# A nanobody against a Staphylococcus transcription regulator, swap by swap

The target was a transcription regulator from Staphylococcus, or possibly one domain of it: MCKAEINGIMNEYNVYQSKVIVAESYLIDHNKVEIGKIYKLNDGSEQFFKVERLKGVFAWGFRINSAEPEEGLPLALLKI

The binder began as this nanobody: QVQLVESGGGLVQAGDSLRLSCAASGRTSSNAVMGWFRQALGKEREFVAVIDLSNDDTYYTDSVKGRFTISRDNAKNTVYLQMNSLKPEDTAVYYCARKDYYKDPYTGEHKSETYWGQGTQVTVSS

Predicted structure:
Amino acid sequence: MCKAEINGIMNEYNVYQSKVIVAESYLIDHNKVEIGKIYKLNDGSEQFFKVERLKGVFAWGFRINSAEPEEGLPLALLKI
Amino acid sequence: QVQLVESGGGLVQAGDSLRLSCAASGRTSSNAVMGWFRQALGKEREFVAVIDLSNDDTYYTDSVKGRFTISRDNAKNTVYLQMNSLKPEDTAVYYCARKDYYKDPYTGEHKSETYWGQGTQVTVSS
């Protein structure tokens, strides 16, 4: 199996897992996520995310470990 | 703007303790986080610890949990990192960092600004 074929399989797997995480976020009790609080991410990255606002099944805020602009993450990515 | 000055680094032996300090001057905001990153020679800068200045909640990378404690003194605008049970793997330049969060008054956009200190060397010999 060449490197391009392996990368293609991994990309499809990652898209599927992203859809699963968004679907799982519909099961999260919105009231258990606190605005202004910092959460560890459930993606193995050792990153922390400060929640500034909630919109649907997404938490909008900032990663503490980077200078990236505000982003929306599915609630299931937060280690509550 | 905000200026950060680190102090307290040095050369110690494995098992020793050190206390780093970071004094912030300039504009202060209650919606901010402040803490420490480190960079070992030839490696990428990594997160160590942060304290949320609005509520004193603390967060640590896994490799330092139970050994390092972050704290602050509001009266002095200073954040501390107590580093106990130091290991050679903790050898790095330690950078103080501060991230302020705000809402742009003209656009309504949520923004942040990040400030860095110049670093203090911590060397842990075996």

Residues are numbered sequentially along each chain, with no antibody scheme. None of these binders was made or tested, so every structure and binding effect is a prediction.

The site lay across the target's strands and nearby loops, where hydrophobic Ile38, Phe48, Phe62 and Ile64 sat among charged residues such as Lys40, Glu46, Lys50 and Glu70. The nanobody met it with all three CDR loops and part of its framework. Each step altered the best design so far, called the parent, and was compared with it.

## CDR3 and CDR1 at the target's Phe62 and Ile64

The first swap was Y101R, at a CDR3 tyrosine that lay against the target's Lys50 and Phe62. For this variant, the predicted strength of binding shrank. No reliable bound arrangement emerged, but arginine plausibly cost an aromatic contact while bringing a positive charge near that lysine.

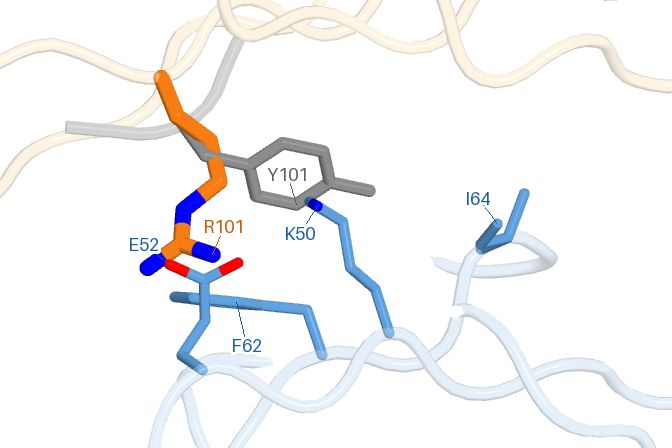
Y101R is laid onto the parent's pose, with the old side chain gray, the new one orange, and target Lys50, Glu52, Phe62 and Ile64 blue. Here and below, any dashes link polar atoms that lie close in one sampled model; the text follows the consensus of the predictions, so the two can differ.

V33S replaced a CDR1 valine that rested on the target's Ile64. Following this swap, the binder was expected to bind about as tightly as the parent, which stayed in place. Serine only grazed that isoleucine, while binder Asp52 gained a salt bridge to target Lys50, perhaps offsetting the loss.

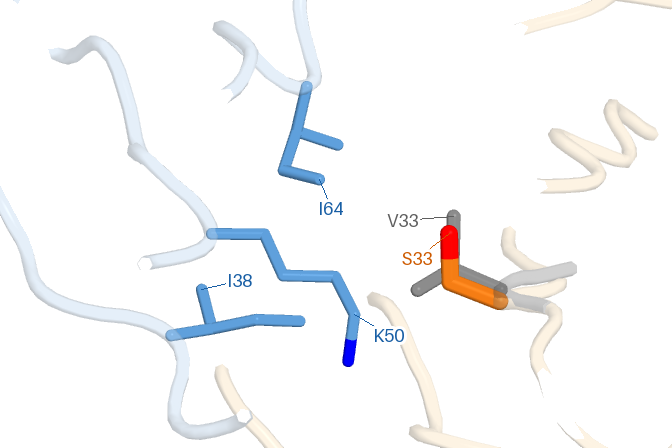
V33S is shown with target Ile38, Lys50 and Ile64.

S112T added a methyl group to a CDR3 serine touching the target's Phe62. The model expected binding to hold, and the swap was not kept. Threonine made the same contact, and the bridge from binder Asp52 to target Lys50 appeared again, with no evident benefit.

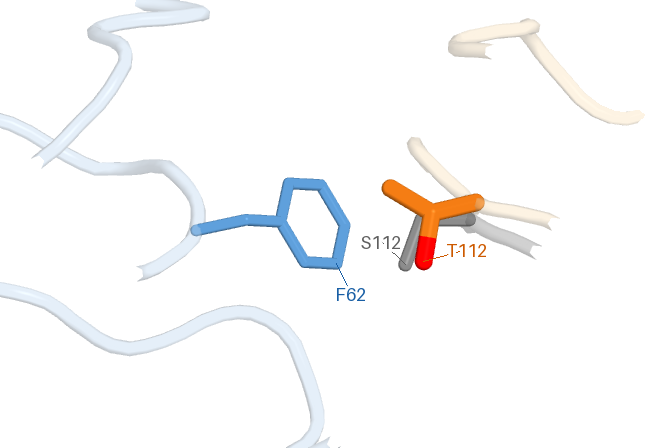
S112T is shown beside target Phe62.

S112D gave the same serine's place against target Phe62 to aspartate. For this variant, the computed strength of binding dropped. Its contacts were uncertain, but a carboxylate is costly to pull out of water, and probably suited the aromatic neighbor less than neutral serine or threonine did.

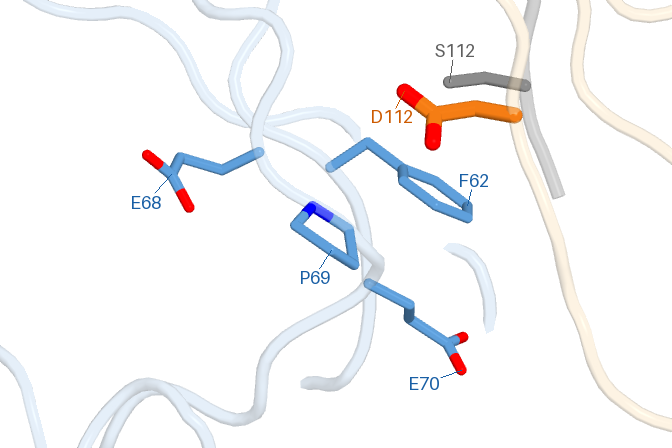
S112D is shown with target Phe62, Glu68, Pro69 and Glu70.

## CDR2 at the target's Ile38, and the far side of CDR3

The next step paired Y59L with H110R. In CDR2, Tyr59 had covered the target's Ile38 and Phe48, while CDR3's His110 had met target Arg53, Phe62 and Glu70. Following both swaps, the binder was predicted to bind less tightly. It could not be placed with confidence, and this step alone could not separate the two effects.

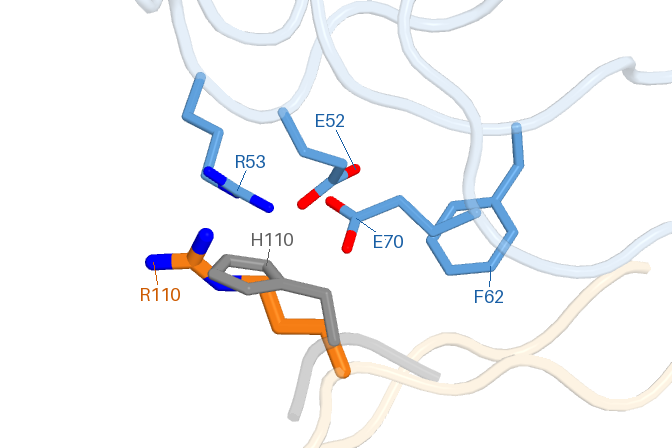
H110R is shown with target Glu52, Arg53, Phe62 and Glu70.

D52S removed the charge from a CDR2 residue lying against the target's Ile38. The model expected binding to stay level, so the parent was retained. Serine made no lasting target contact, binder Val33 left target Ile64, and binder Tyr101 reached target Glu52. The aspartate's charge seemed dispensable.

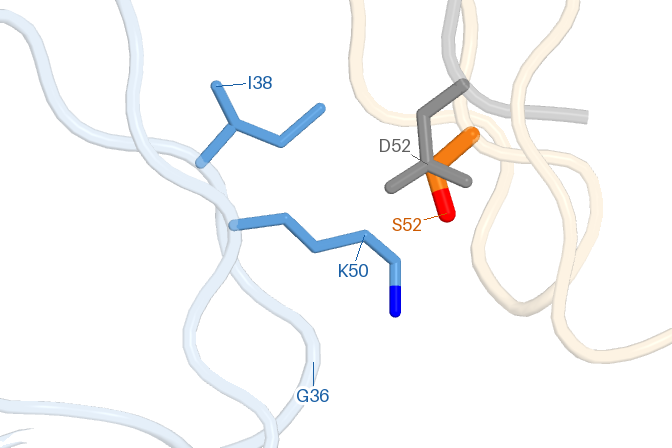
D52S is shown with target Gly36, Ile38 and Lys50.

E109D shortened a CDR3 glutamate that had no consistent partner on the target. The predicted strength of binding persisted, and the swap was set aside. Aspartate found no partner either, which probably explained the indifference, although neighboring His110 picked up a contact with target Glu52.

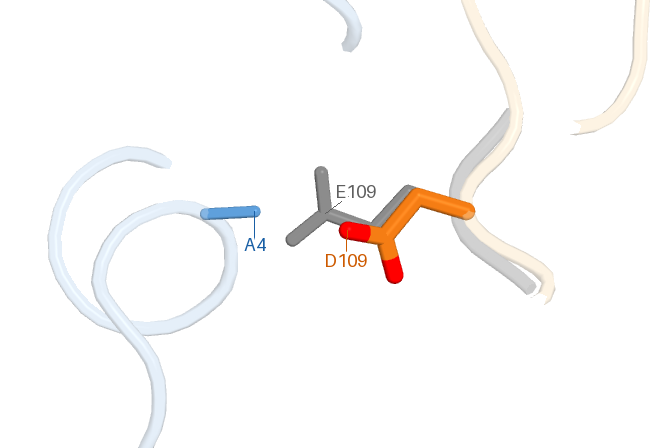
E109D is shown with target Ala4, the parent being laid onto the new pose.

Y59L then came alone, removing the binder's ring from target Ile38 and Phe48. Following this swap, the nanobody was expected to bind less tightly. There was no dependable pose to inspect, but hydrophobicity was apparently not enough: branched leucine may have covered this patch less well than a flat ring.

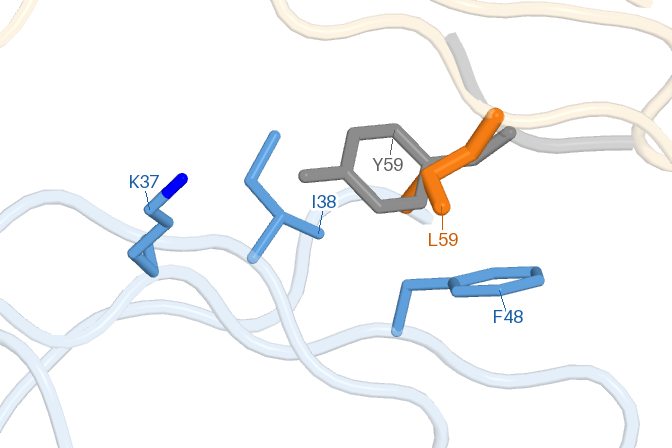
Y59L is shown with target Lys37, Ile38 and Phe48.

Y59F took the hydroxyl off that same tyrosine over target Ile38 and Phe48. The model expected binding to rise, and this variant became the parent. Phenylalanine kept both contacts, so no new partner explained the gain. Possibly the hydroxyl had been a polar burden beside a greasy patch.

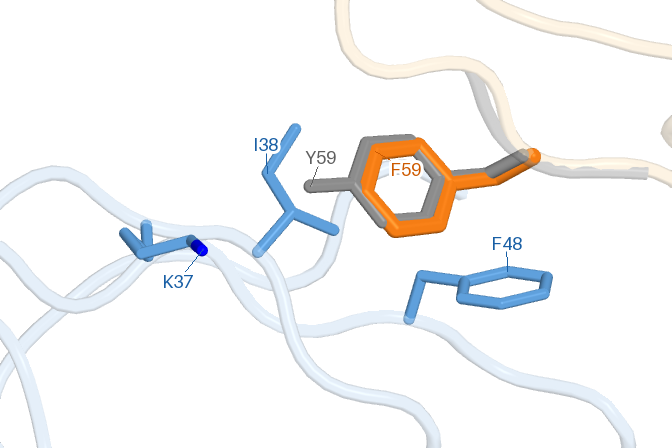
Y59F is shown with target Lys37, Ile38 and Phe48.

D52Y put a ring where the binder's aspartate had touched target Ile38. For this variant, the predicted strength of binding shrank sharply. The complex was too uncertain to interpret, but since serine had been tolerated, bulk was a likelier cause than the lost charge.

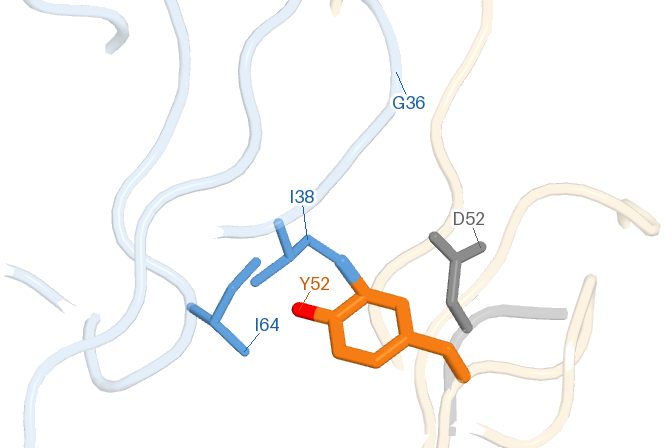
D52Y is shown with target Gly36, Ile38 and Ile64.

V50P and D52E came together in CDR2, where Val50 had leaned on target Ile64 and Asp52 on target Ile38. Following the pair, the binder was predicted to bind far less tightly, with no trustworthy pose. Proline may have distorted the backbone, or glutamate may have been too long, but neither was tried alone.

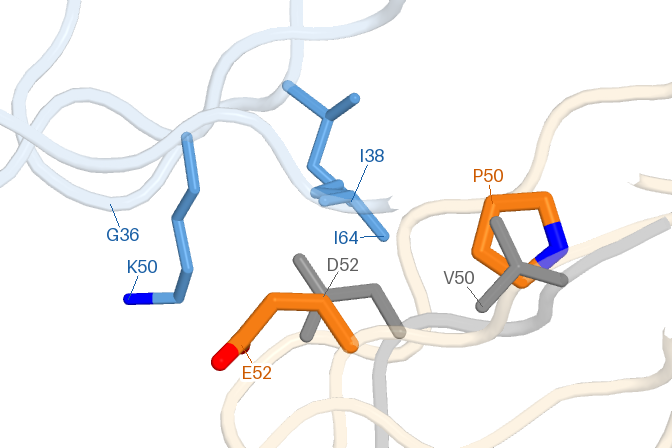
V50P and D52E are shown with target Gly36, Ile38, Lys50 and Ile64.

Another step combined F59H and K111Y. The binder's Phe59 had sat on target Ile38 and Phe48, while CDR3's Lys111 had only brushed target Phe62. The model expected binding to fall, and left the new contacts unresolved. A smaller, more polar ring could have suited the hydrophobic patch poorly, though the new tyrosine may also have contributed.

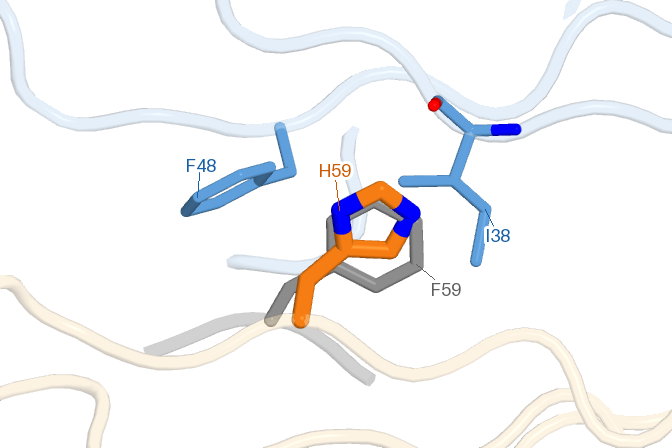
F59H is shown with target Ile38 and Phe48.

F59G removed the side chain that spanned target Ile38 and Phe48. For this variant, the computed strength of binding dropped steeply, and no convincing complex formed. Glycine presumably left the patch uncovered and may also have loosened the backbone.

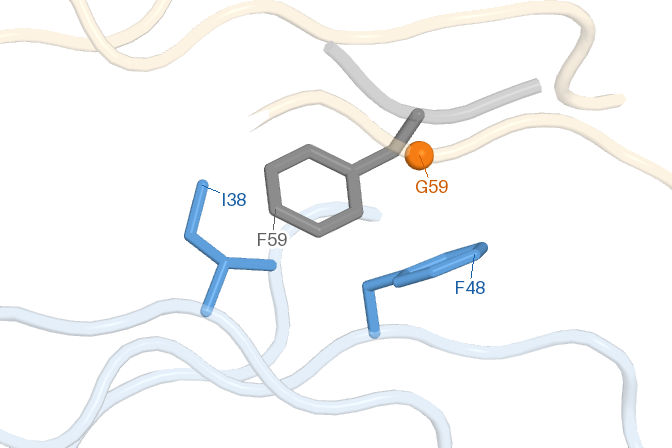
F59G is shown with target Ile38 and Phe48.

## CDR1 and CDR3 around the target's Lys50 and Ile64

V33W placed tryptophan where CDR1's valine had met target Ile64. Following this swap, the binder was expected to bind much less tightly. Its placement was uncertain, but a position that accepted valine and serine probably lacked room for a double ring.

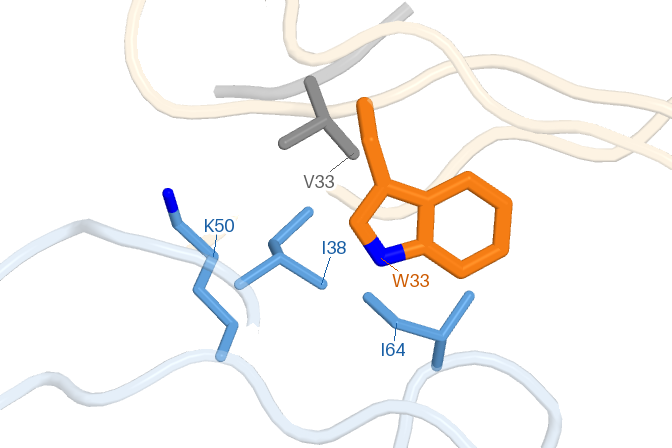
V33W is shown with target Ile38, Lys50 and Ile64.

Y101F removed the hydroxyl from the CDR3 tyrosine lying on target Lys50 and Phe62. The model expected binding to rise substantially, and the swap joined Y59F in the parent. The ring kept both partners, while binder Lys99 lost a hydrogen bond to the backbone of target Arg63. Those contacts did not explain the gain, but phenylalanine may have been easier to bury than either tyrosine or arginine.

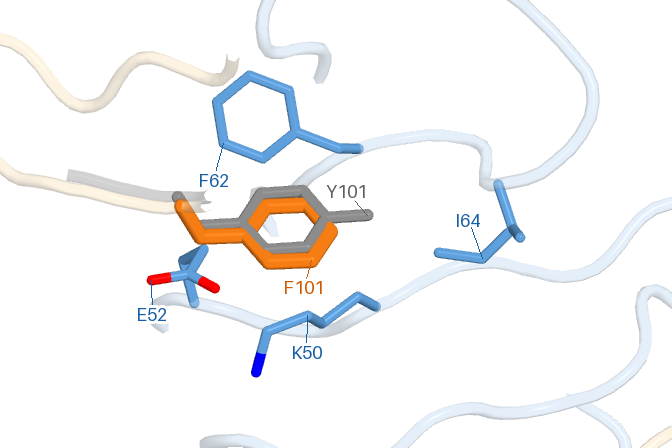
Y101F is shown with target Lys50, Glu52, Phe62 and Ile64.

## The edge of CDR3, and position 52 in CDR2

K103R and T114D changed two CDR3 residues, neither in steady contact with the target. For this variant, the predicted strength of binding grew, and both swaps were carried forward. Arg103 still had no stable partner, and Asp114 just skimmed target Ser66 and Ala67. Elsewhere, binder His110 gained contact with target Glu52, and binder Asn31 lost its hydrogen bond to target Lys50. These shifts offered no clear explanation, and neither swap could be credited alone.

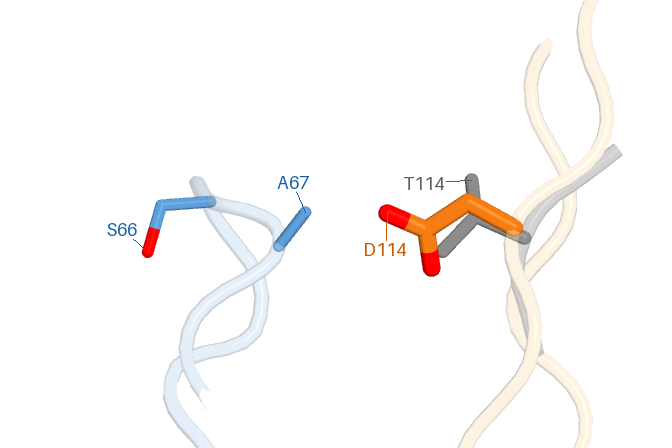
T114D is shown with target Ser66 and Ala67.

D52G stripped away the CDR2 side chain beside target Ile38. Following this swap, the binder was predicted to bind far less tightly, so the parent stood. Glycine had no persistent target contact. Binder Asn31 gained hydrogen bonds to target Lys50 and Glu52, and binder Val33 reached the same lysine, but framework Thr61 and Asp62 lost their hold on target Glu46, hydrogen bonds included. Since serine had been tolerated in an earlier parent, glycine's flexibility may have let CDR2 and the adjoining framework shift.

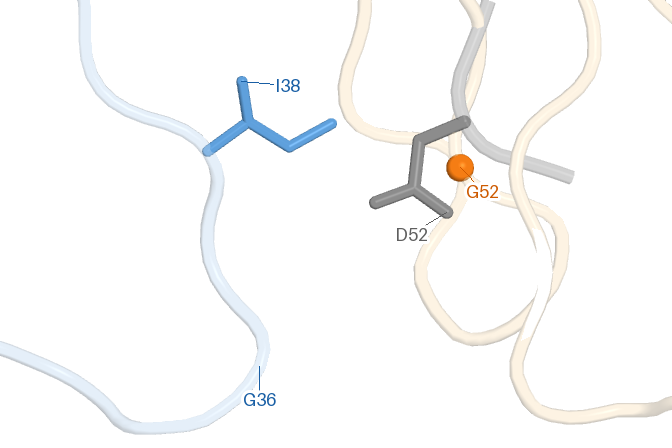
D52G is shown with target Gly36 and Ile38.

## The whole interface

The best design carried Y59F, Y101F, K103R and T114D. It was predicted to bind far better than the starting nanobody, with moderate confidence in the modelled interface.

Its sequence was: QVQLVESGGGLVQAGDSLRLSCAASGRTSSNAVMGWFRQALGKEREFVAVIDLSNDDTFYTDSVKGRFTISRDNAKNTVYLQMNSLKPEDTAVYYCARKDFYRDPYTGEHKSEDYWGQGTQVTVSS

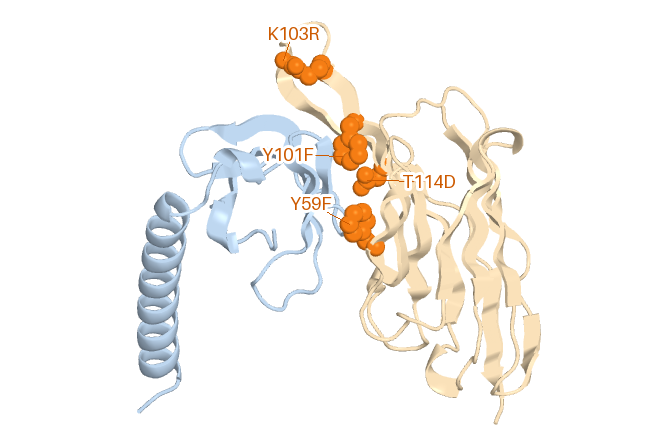
The final complex is shown with the target pale blue, the binder pale orange, and side chains that differ from the start as orange spheres.

The predictions favored plain aromatic rings at two binder positions: Phe59 over the target's Ile38 and Phe48, and Phe101 against its Lys50 and Phe62. Nearby they favored compact side chains, with valine or serine at binder position 33, aspartate or serine at 52, and serine or threonine at 112. The binder's Arg103 and Asp114 were supported only as a pair.

Polar contacts completed the final model, though none was probed directly. Binder Asp57 and Asp62 formed salt bridges with target Lys37 and Lys40, respectively. Hydrogen bonds linked binder Thr61 and Asp62 to target Glu46, and binder Lys99 to the backbone of target Ser66.

In the binder, the predictions argued against leucine or glycine at 59, arginine at 101, aspartate at 112, large rings at 33 or 52, and glycine at 52. Overall, they favored covering the target's hydrophobic patches with two phenylalanines and keeping the side chains at 33, 52 and 112 modest in size.